# Shaping a minibinder for a bacterial DUF6036 protein

The target is a bacterial protein containing a DUF6036 domain, and the sequence shown may be only one domain of it.

Target sequence: MAVPDEPDFAAILARVARALNGGQIPFMVIGGQAVLVHGEPRLTQDIDLTVGLSIDRLPDVLAACDQASLSSLPDDVERFVHETFVLPVADRATGTRVDLIFSETPYEAAAIQRADVIEVAGAAVPFATAEDLLLHKLFAGRPRDIEDAEGIVRRKGGDLDWSYVSTWAEAFSEVPGREEMPAQVARLRRR

Starting binder, 63 residues: RVKELLQEYLNDDDIKAEDFRPIIDELLEEARKEGYSEETISLIKFLKIIAHKERKDFAEPKF

Modelled complex:
Amino acid sequence: MAVPDEPDFAAILARVARALNGGQIPFMVIGGQAVLVHGEPRLTQDIDLTVGLSIDRLPDVLAACDQASLSSLPDDVERFVHETFVLPVADRATGTRVDLIFSETPYEAAAIQRADVIEVAGAAVPFATAEDLLLHKLFAGRPRDIEDAEGIVRRKGGDLDWSYVSTWAEAFSEVPGREEMPAQVARLRRR
Amino acid sequence: RVKELLQEYLNDDDIKAEDFRPIIDELLEEARKEGYSEETISLIKFLKIIAHKERKDFAEPKF
């Protein structure tokens, strides 16, 4: 007798990771699932991934999603992804939302290469490092993101590579509206 | 100019998925005019995607 009212995030992560790895698609887990790994636990209902490919590679990513039993949510998936750079899918069995964010920046490519590979339900699943998750949260900068950043620091601050974090914060400070990131990092480090 | 556009678009809760591309294109065009490096321009794009993904239109993708 199936009990379908709880999503099994571990099983979904394992399936999607096996499919993406099998297709040699560079990716890492970010967002709420990565916060569970590095920061202070909070309720999260979705899976978020960055994919280090151009949106021109959408067919390869769709094939991997199909292999992982994930169905695209938009009616016109090509148009949606070309207009938004996000591929929203759902697990066929549970309806659990998985969002794949196409990001082809030098920073994100490097972050994916440094990802923490964690065994989840028998699969190798790359998660953003605590340092890169912290940088993502400070860069996004919404109140919840700042709360997550503070939680990462409370949990792992003594073990973070602050030199690495500071170096990227300086680079991100070139983006208008993010000039304060180096000062934010300095304040977080002193805790 | 780029800062003003980023602030305006990051704070607009009503941006629809179909309008996202024109907004990105405007931001990128203005950033090139102001002389930002291609690396910084790619980060501006990524910031806008990340911020917009948290909005209602991405939670309920259009058909």
């Amino acid at each position: 007798m199936a009990v379908p009212d709880e999503p099994d995030f571990a099983a979904i992560l394992a399936r999607v990771a096996r499919a993406l790895n099998g297709g040699q698609i560079p990716f890492m887990v970010i967002g709420g699932q990565a916060v569970l790994v590095h920061g202070e636990p909070r309720l999260t209902q979705d899976i978020d991934l960055t994919v280090g490919l151009s949106i021109d590679r959408l067919p390869d990513v769709l094939a991997a999603c199909d292999q992982a039993s994930l169905s695209s949510l938009p009616d016109d998936v090509e148009r949606f992804v070309h207009e938004t750079f996000v591929l929203p899918v759902a697990d066929r069995a549970t309806g659990t939302r998985v969002d794949l964010i196409f990001s082809e920046t030098p920073y994100e490519a490097a972050a994916i290469q440094r990802a923490d590979v964690i065994e989840v339900a028998g699969a190798a699943v790359p998660f953003a490092t605590a340092e890169d998750l912290l940088l993502h949260k400070l860069f996004a900068g919404r109140p919840r993101d700042i709360e997550d950043a503070e939680g990462i620091v409370r949990r792992k601050g003594g073990d973070l590579d602050w030199s690495y974090v500071s170096t990227w914060a300086e680079a991100f400070s070139e983006v208008p509206g993010r000039e304060e990131m180096p000062a934010q990092v300095a304040r977080l480090r002193r805790r | 100019r780029v800062k003003e556009l980023l602030q305006e678009y990051l704070n607009d809760d009503d941006i629809k998925a179909e309008d996202f591309r024109p907004i990105i294109d405007e931001l990128l065009e203005e950033a090139r005019k102001e002389g930002y490096s291609e690396e910084t321009i790619s980060l501006i794009k990524f910031l806008k995607i990340i911020a917009h993904k948290e909005r209602k239109d991405f939670a309920e993708p259009k058909f």

The target's site spans a helix and strand around F80 to P88, neighboring strands carrying D48 and R97 to I101, helices bearing Y107, F139 and W168, and a loop around P176. Every structure and binding verdict here comes from computation, not experiment. Each variant is built on the running best, initially the starting binder.

## 1. E39K, K45R and L47Y

On binder helix 3, E39 grazes target W168, K45 rests on target F85, and L47 lies against target F139 and R178. What follows from E39K, K45R and L47Y?

The variant underperforms in silico and is dropped. The model cannot place it with confidence, so there are no reliable contacts to explain the loss.

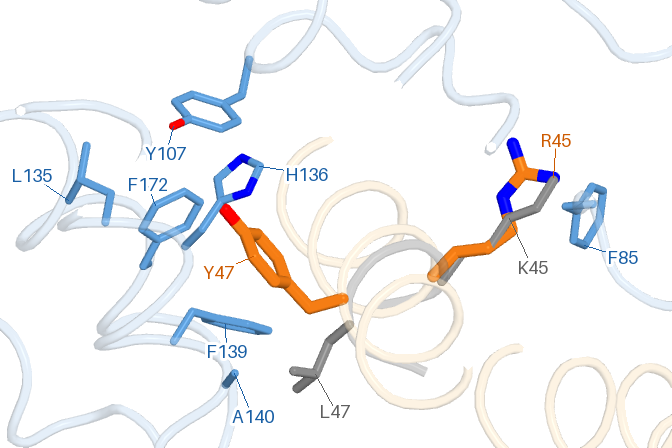
L47Y and K45R are shown near target F85, F139 and F172, with old side chains gray, new ones orange and target residues blue. Throughout, dashed lines are the polar contacts of just the one model drawn; the text counts only contacts that most of the models share.

## 2. L6I, E18D and F63Y

Binder L6, on helix 1, touches target P176. E18, on helix 2, brushes target R79 and E83, and the terminal F63 skims target D75. Do L6I, E18D and F63Y matter?

Together they are predicted to be harmless, and the starting binder stays. I6 keeps target P176 and Y63 reaches target P74, but D18 sits near the like-charged target E83. Gains and losses may cancel.

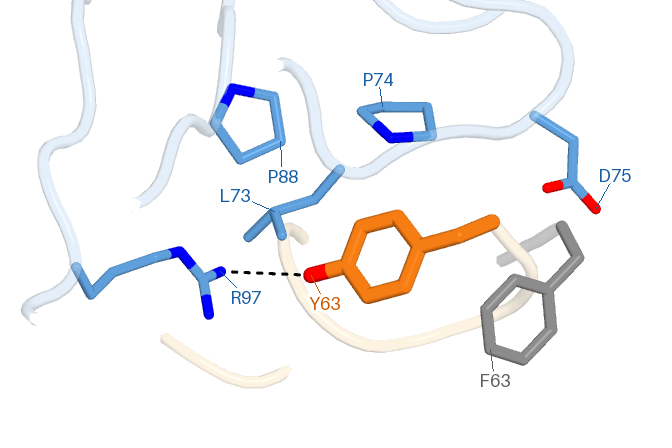
F63Y is shown with target L73, P74, D75 and P88.

## 3. E54R and K62Y

Binder E54, on helix 3, has no steady partner, while K62 in the tail grazes target D75 and F80. How do E54R and K62Y fare?

By the model, binding is about as likely as before, and neither is kept. The pose shifts: Y62 settles against target F80, P88 and R97, while binder F58 leaves target F80, T84 and V86. One ring may simply be standing in for another. R54 also approaches the like-charged target R142.

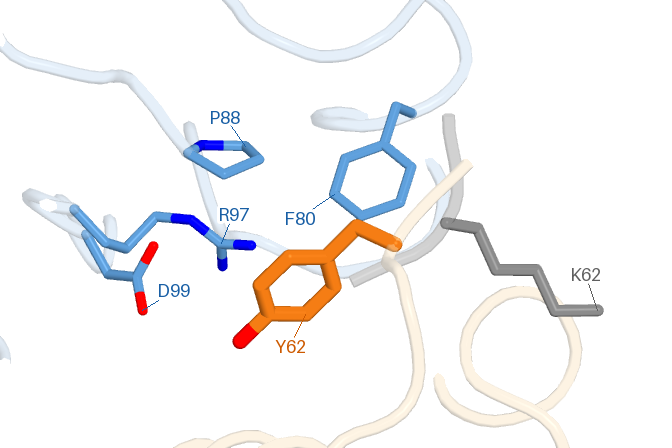
K62Y is shown with target F80, P88 and R97, the old binder overlaid on the new pose.

## 4. K3R, A17P and F46M

Binder K3 touches target P176, and A17 brushes target F80, E83 and T84. F46, on helix 3, sits among target S103, E108, H136 and F139. What do K3R, A17P and F46M bring?

This variant outperforms the start in silico and becomes the running best. R3 adds a salt bridge to target E179, while P17 remains peripheral. M46 exchanges target S103 for Y107, perhaps because flexible methionine fits this hollow better than a rigid ring. No mutation can claim the gain alone.

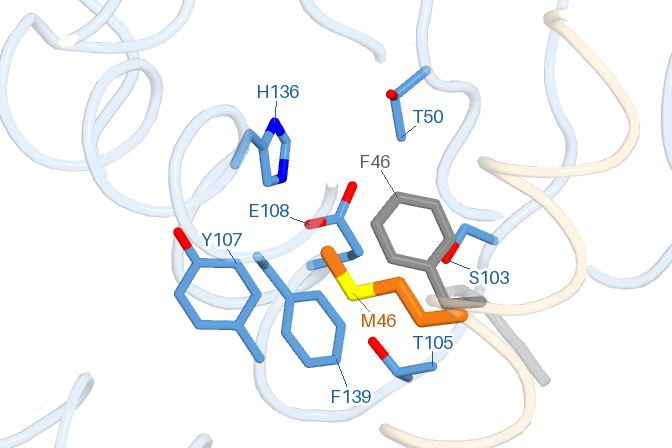
F46M is shown among target S103, Y107, E108, H136 and F139.

## 5. S42L and F58W

Binder S42, on helix 3, sits against target T105. F58, on helix 4, covers target F80, T84 and V86. Is there room for S42L and F58W?

The pair is predicted to be harmful and is discarded. L42 only skims target T105 and P106, and W58 loses target F80. The larger side chains apparently fit less closely, though either could be responsible.

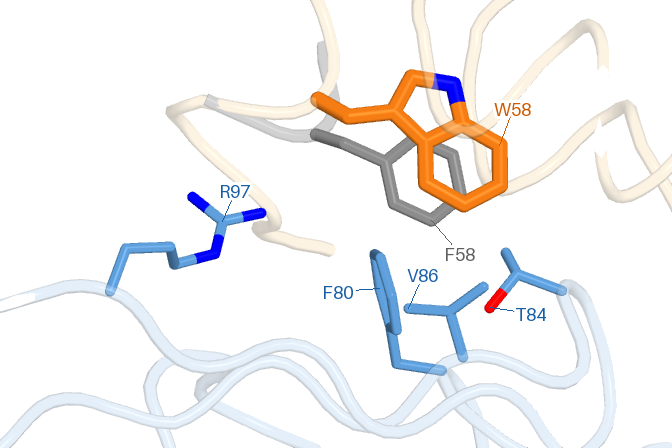
F58W is shown with target F80, T84, V86 and R97.

## 6. I44F and P61S

Binder I44, on helix 3, touches target V175, while P61 in the tail nestles among target L73, P74, F80 and P88. Where do I44F and P61S lead?

The model finds this variant less likely to bind, so it is set aside. F44 adds target P176, but binder T40 loses target V175, possibly from crowding. S61 trades proline's packing for a backbone hydrogen bond to target R97, and binder F63 moves onto target L73 and P88. The cause remains unclear.

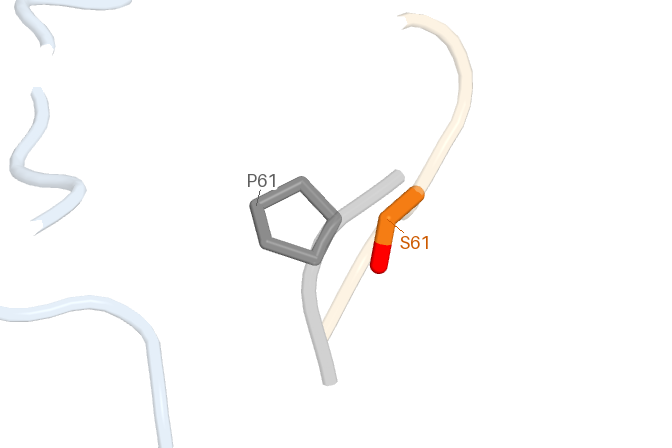
P61S is shown with the old binder overlaid on the new pose and no target residue near enough to draw.

## 7. I24K and I50V

Binder I24, on helix 2, now rests on target F85, and I50, on helix 3, meets target A140. What happens with I24K and I50V?

They underperform in silico and are left behind. V50 still reaches target A140, but K24 hardly meets target F85, and binder R21 loses its hydrogen bonds to the backbone of target H82 and E83. Lysine's charge may suit this nonpolar patch poorly.

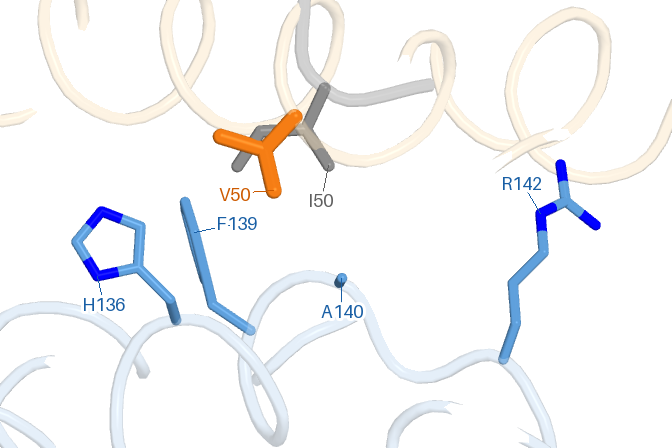
I50V is shown with target H136, F139, A140 and R142.

## 8. L6I and F63L

In the running best, binder L6 grazes target V175 and P176. F63 lies along target D76, R79, F80 and E83, with backbone hydrogen bonds to target D75 and D76. How much do L6I and F63L change?

Predicted binding hardly moves, and neither is adopted. I6 sits on target P176, while L63 has no lasting contact. The tail's hold in this arrangement therefore seems dispensable.

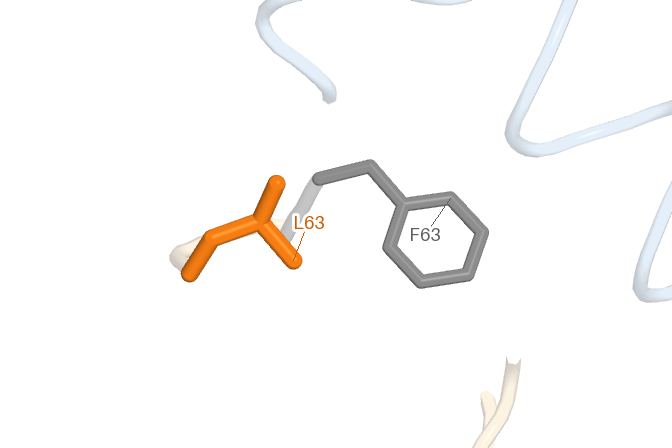
F63L is shown with the old binder overlaid on the new pose and no target residue within drawing range.

## 9. F20S and S42W

Binder F20, on helix 2, leans on target T84, and S42 on target T105. What comes of shrinking one and enlarging the other, with F20S and S42W?

Binding becomes less likely, by the model, and the running best stands. W42 reaches target T105 and P106, but S20 only brushes target E83 and T84, and binder I24 loses target F85. Weaker packing by helix 2 is one plausible cause, and bulk at binder position 42 is another.

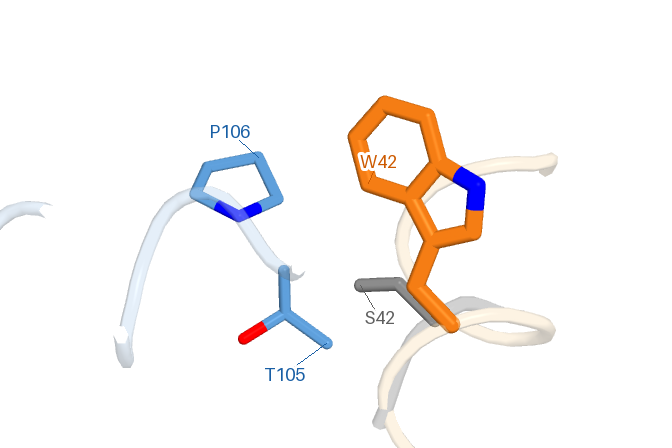
S42W is shown beside target T105 and P106.

## 10. L6K and F20L

Binder L6 lightly touches target V175 and P176, and F20 still meets target T84. How does the interface respond to L6K and F20L?

The model rates the pair harmful, and it is dropped. Neither new residue holds a contact, the pose shifts, and binder R21 loses its hydrogen bond to target H82. Both variants lacking a ring at binder position 20 have fallen behind, hinting that one is useful, although each carries another mutation.

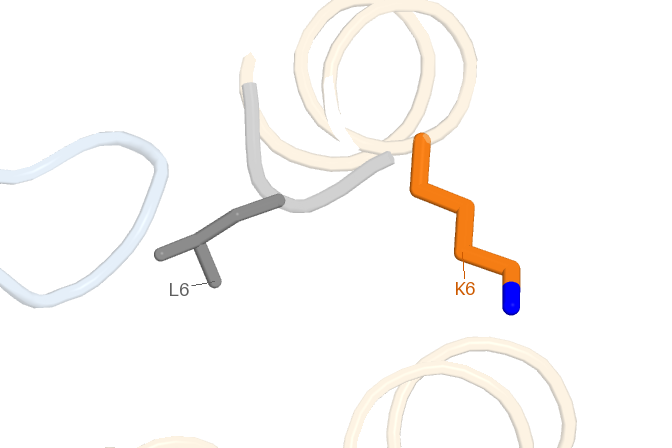
L6K is shown with the old binder overlaid on the new pose and no target residue close enough to appear.

## 11. I24M and P61Q

Binder I24 contacts target F85, and P61 occupies the patch of target L73, P74, F80 and P88. What about I24M and P61Q?

The pair is predicted to be helpful and is carried forward. M24 keeps target F85, a natural partner for methionine. Q61 only grazes target R97, while binder F63 takes over target L73, P74 and P88. A similar move accompanied P61S in a variant that lost ground, so the tail's rearrangement alone cannot explain the gain.

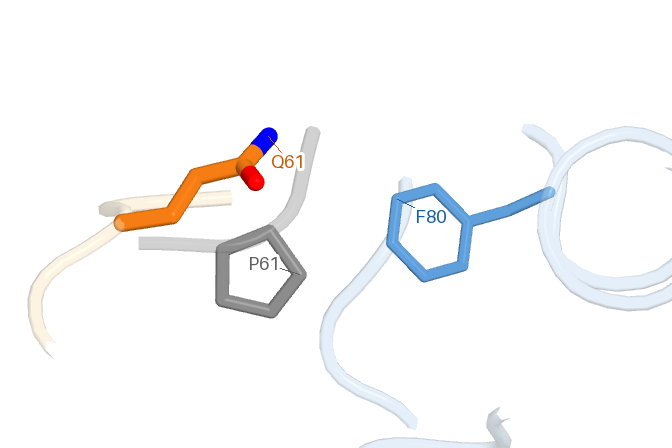
P61Q is shown near target F80, the old binder overlaid on the new pose.

## 12. R3Q and L6Q

Binder R3 and L6 both touch target P176, and R3 forms a salt bridge with target E179. Does helix 1 accept R3Q and L6Q?

The variant performs about equally in silico, leaving the running best unchanged. Q3 keeps target P176 but loses the salt bridge, and Q6 makes only glancing contact. That charge pair probably contributes little.

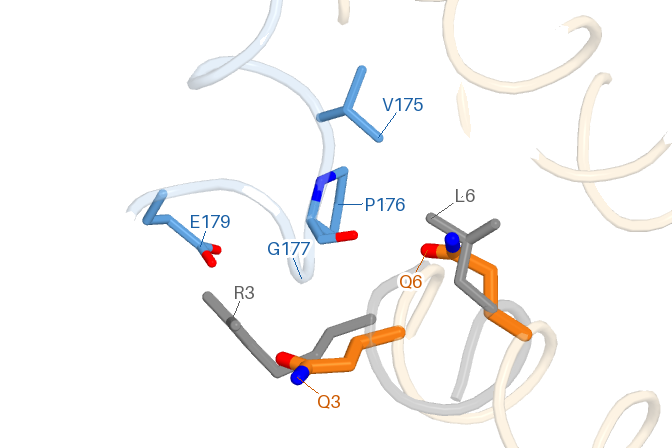
R3Q and L6Q are shown with target V175, P176 and E179.

## 13. E39L and E54N

Binder E39 skims target W168 and A171. E54 now forms a salt bridge with target R142 but also lies near the acidic target D145. What is the effect of E39L and E54N?

By the model, this variant is more likely to bind, and it becomes the running best. L39 gives target P106 and W168 a nonpolar partner. N54 hydrogen-bonds to target R142 without bringing negative charge near target D145. Either change could account for the gain.

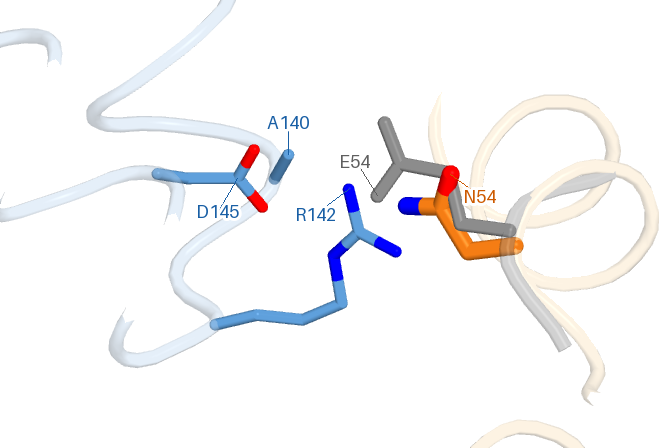
E54N is shown with target A140, R142 and D145.

## 14. H52R and F63Q

Binder H52, on helix 3, touches target T84, and F63 now fills the patch of target L73, P74, F80, P88 and R97. How do H52R and F63Q play out?

This combination underperforms in silico and is not kept. R52 finds no stable partner, and Q63 retains only target F80. Binder F63 may matter more now that P61 no longer covers this largely nonpolar patch, though H52R could share the blame.

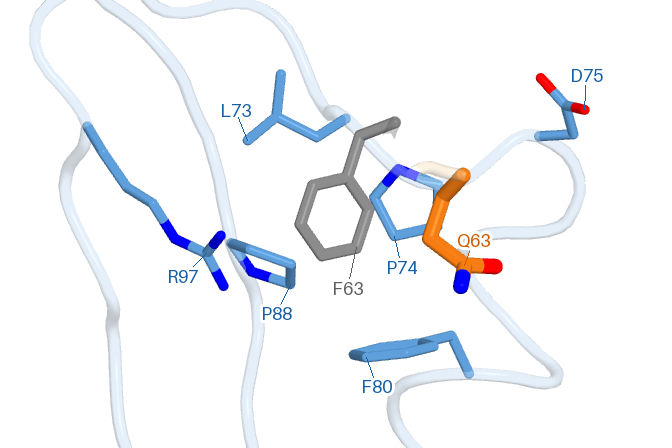
F63Q is shown with target L73, P74, F80 and P88.

## 15. F20H and K53F

Binder F20 now lies across target E83, T84 and F85. K53, on helix 3, touches target I101 and forms salt bridges with target D48 and D99. What do F20H and K53F do?

They are predicted to be harmless but are not adopted. H20 makes only light contact, while F53 spreads over target D48, V86, D99 and I101. Its packing may offset the lost salt bridges.

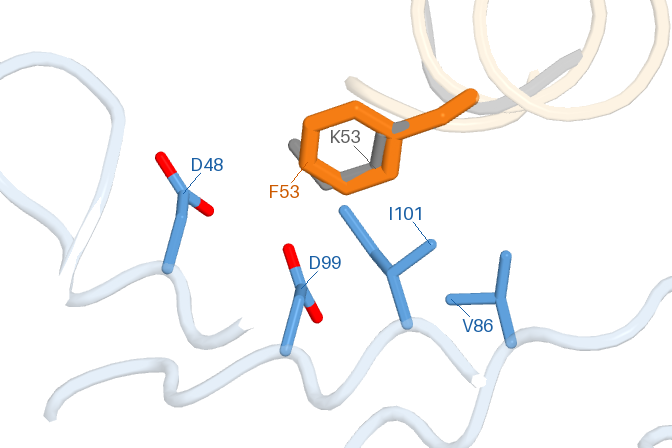
K53F is shown with target D48, V86, D99 and I101.

## 16. P17V and F20W

On binder helix 2, P17 now touches target F80, near F20 on target E83, T84 and F85. Do P17V and F20W shift the balance?

The model sees no real difference, so the running best remains. V17 keeps target F80, and W20 holds only target T84. Binder position 20 appears to tolerate different rings.

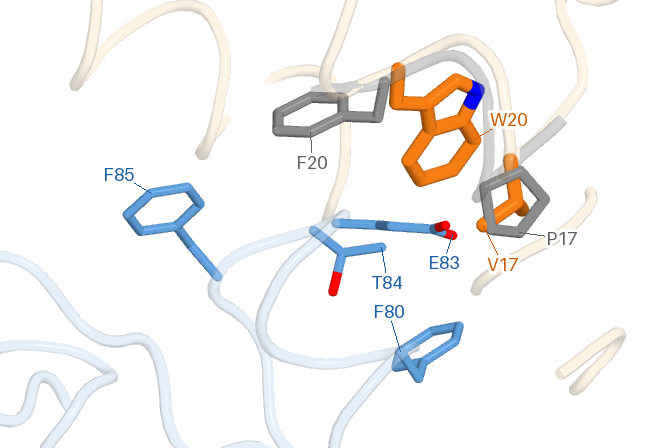
P17V and F20W are shown with target F80, E83, T84 and F85.

## 17. D13E and K48A

Neither binder D13, in a loop, nor binder K48, on helix 3, consistently touches the target. Will D13E and K48A register?

The variant outperforms the running best in silico, and both mutations are kept. Neither new residue gains a steady contact, so the interface does not explain the result. Alanine's preference for helices might help the binder's own fold, but that is conjecture.

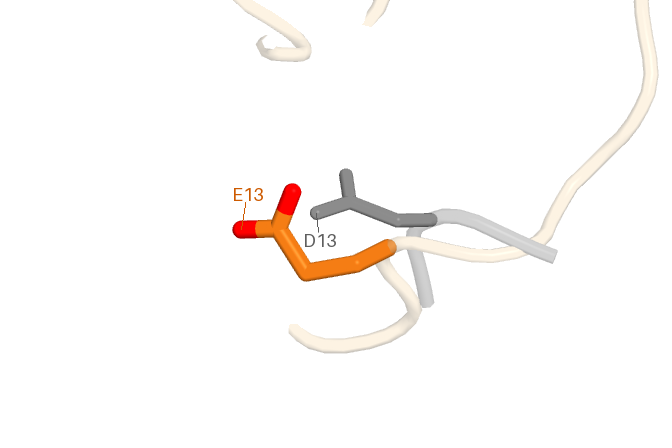
D13E is shown with no target residue near enough to draw.

## What this target wants

The overall best is variant 17, carrying K3R, D13E, A17P, I24M, E39L, F46M, K48A, E54N and P61Q. It far outperforms the start in silico, and its predicted interface is confident.

Final binder: RVRELLQEYLNDEDIKPEDFRPIMDELLEEARKEGYSELTISLIKMLAIIAHKNRKDFAEQKF

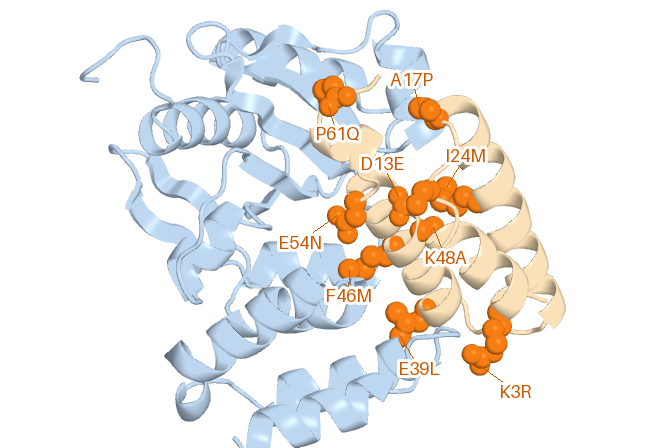
The whole final complex is shown with the target pale blue, the binder pale orange and side chains that differ from the start as orange spheres.

The predictions favor a largely nonpolar face on binder helix 3, although no mutation was tested alone. L39 meets target P106 and W168, L43 meets target F172, and I44 meets target V175. M46 and L47 flank target F139, and I50 covers target A140. Toward the helix's end, the model accepts lysine or phenylalanine at binder position 53 and leans toward neutral asparagine at 54, beside target R142.

Around target F80 to F85, the predictions favor a ring at binder position 20, methionine at 24, and R21 hydrogen-bonding to the target's backbone. Binder F58 covers target F80 and V86, and F63 fills the neighboring patch once P61 is gone. The salt bridge from binder helix 1 appears optional.

The modelled losses counsel against bulk at binder position 42, larger side chains at 44, 47 and 58, lysine at 6, 24 or 39, and replacing H52 and F63 together with arginine and glutamine.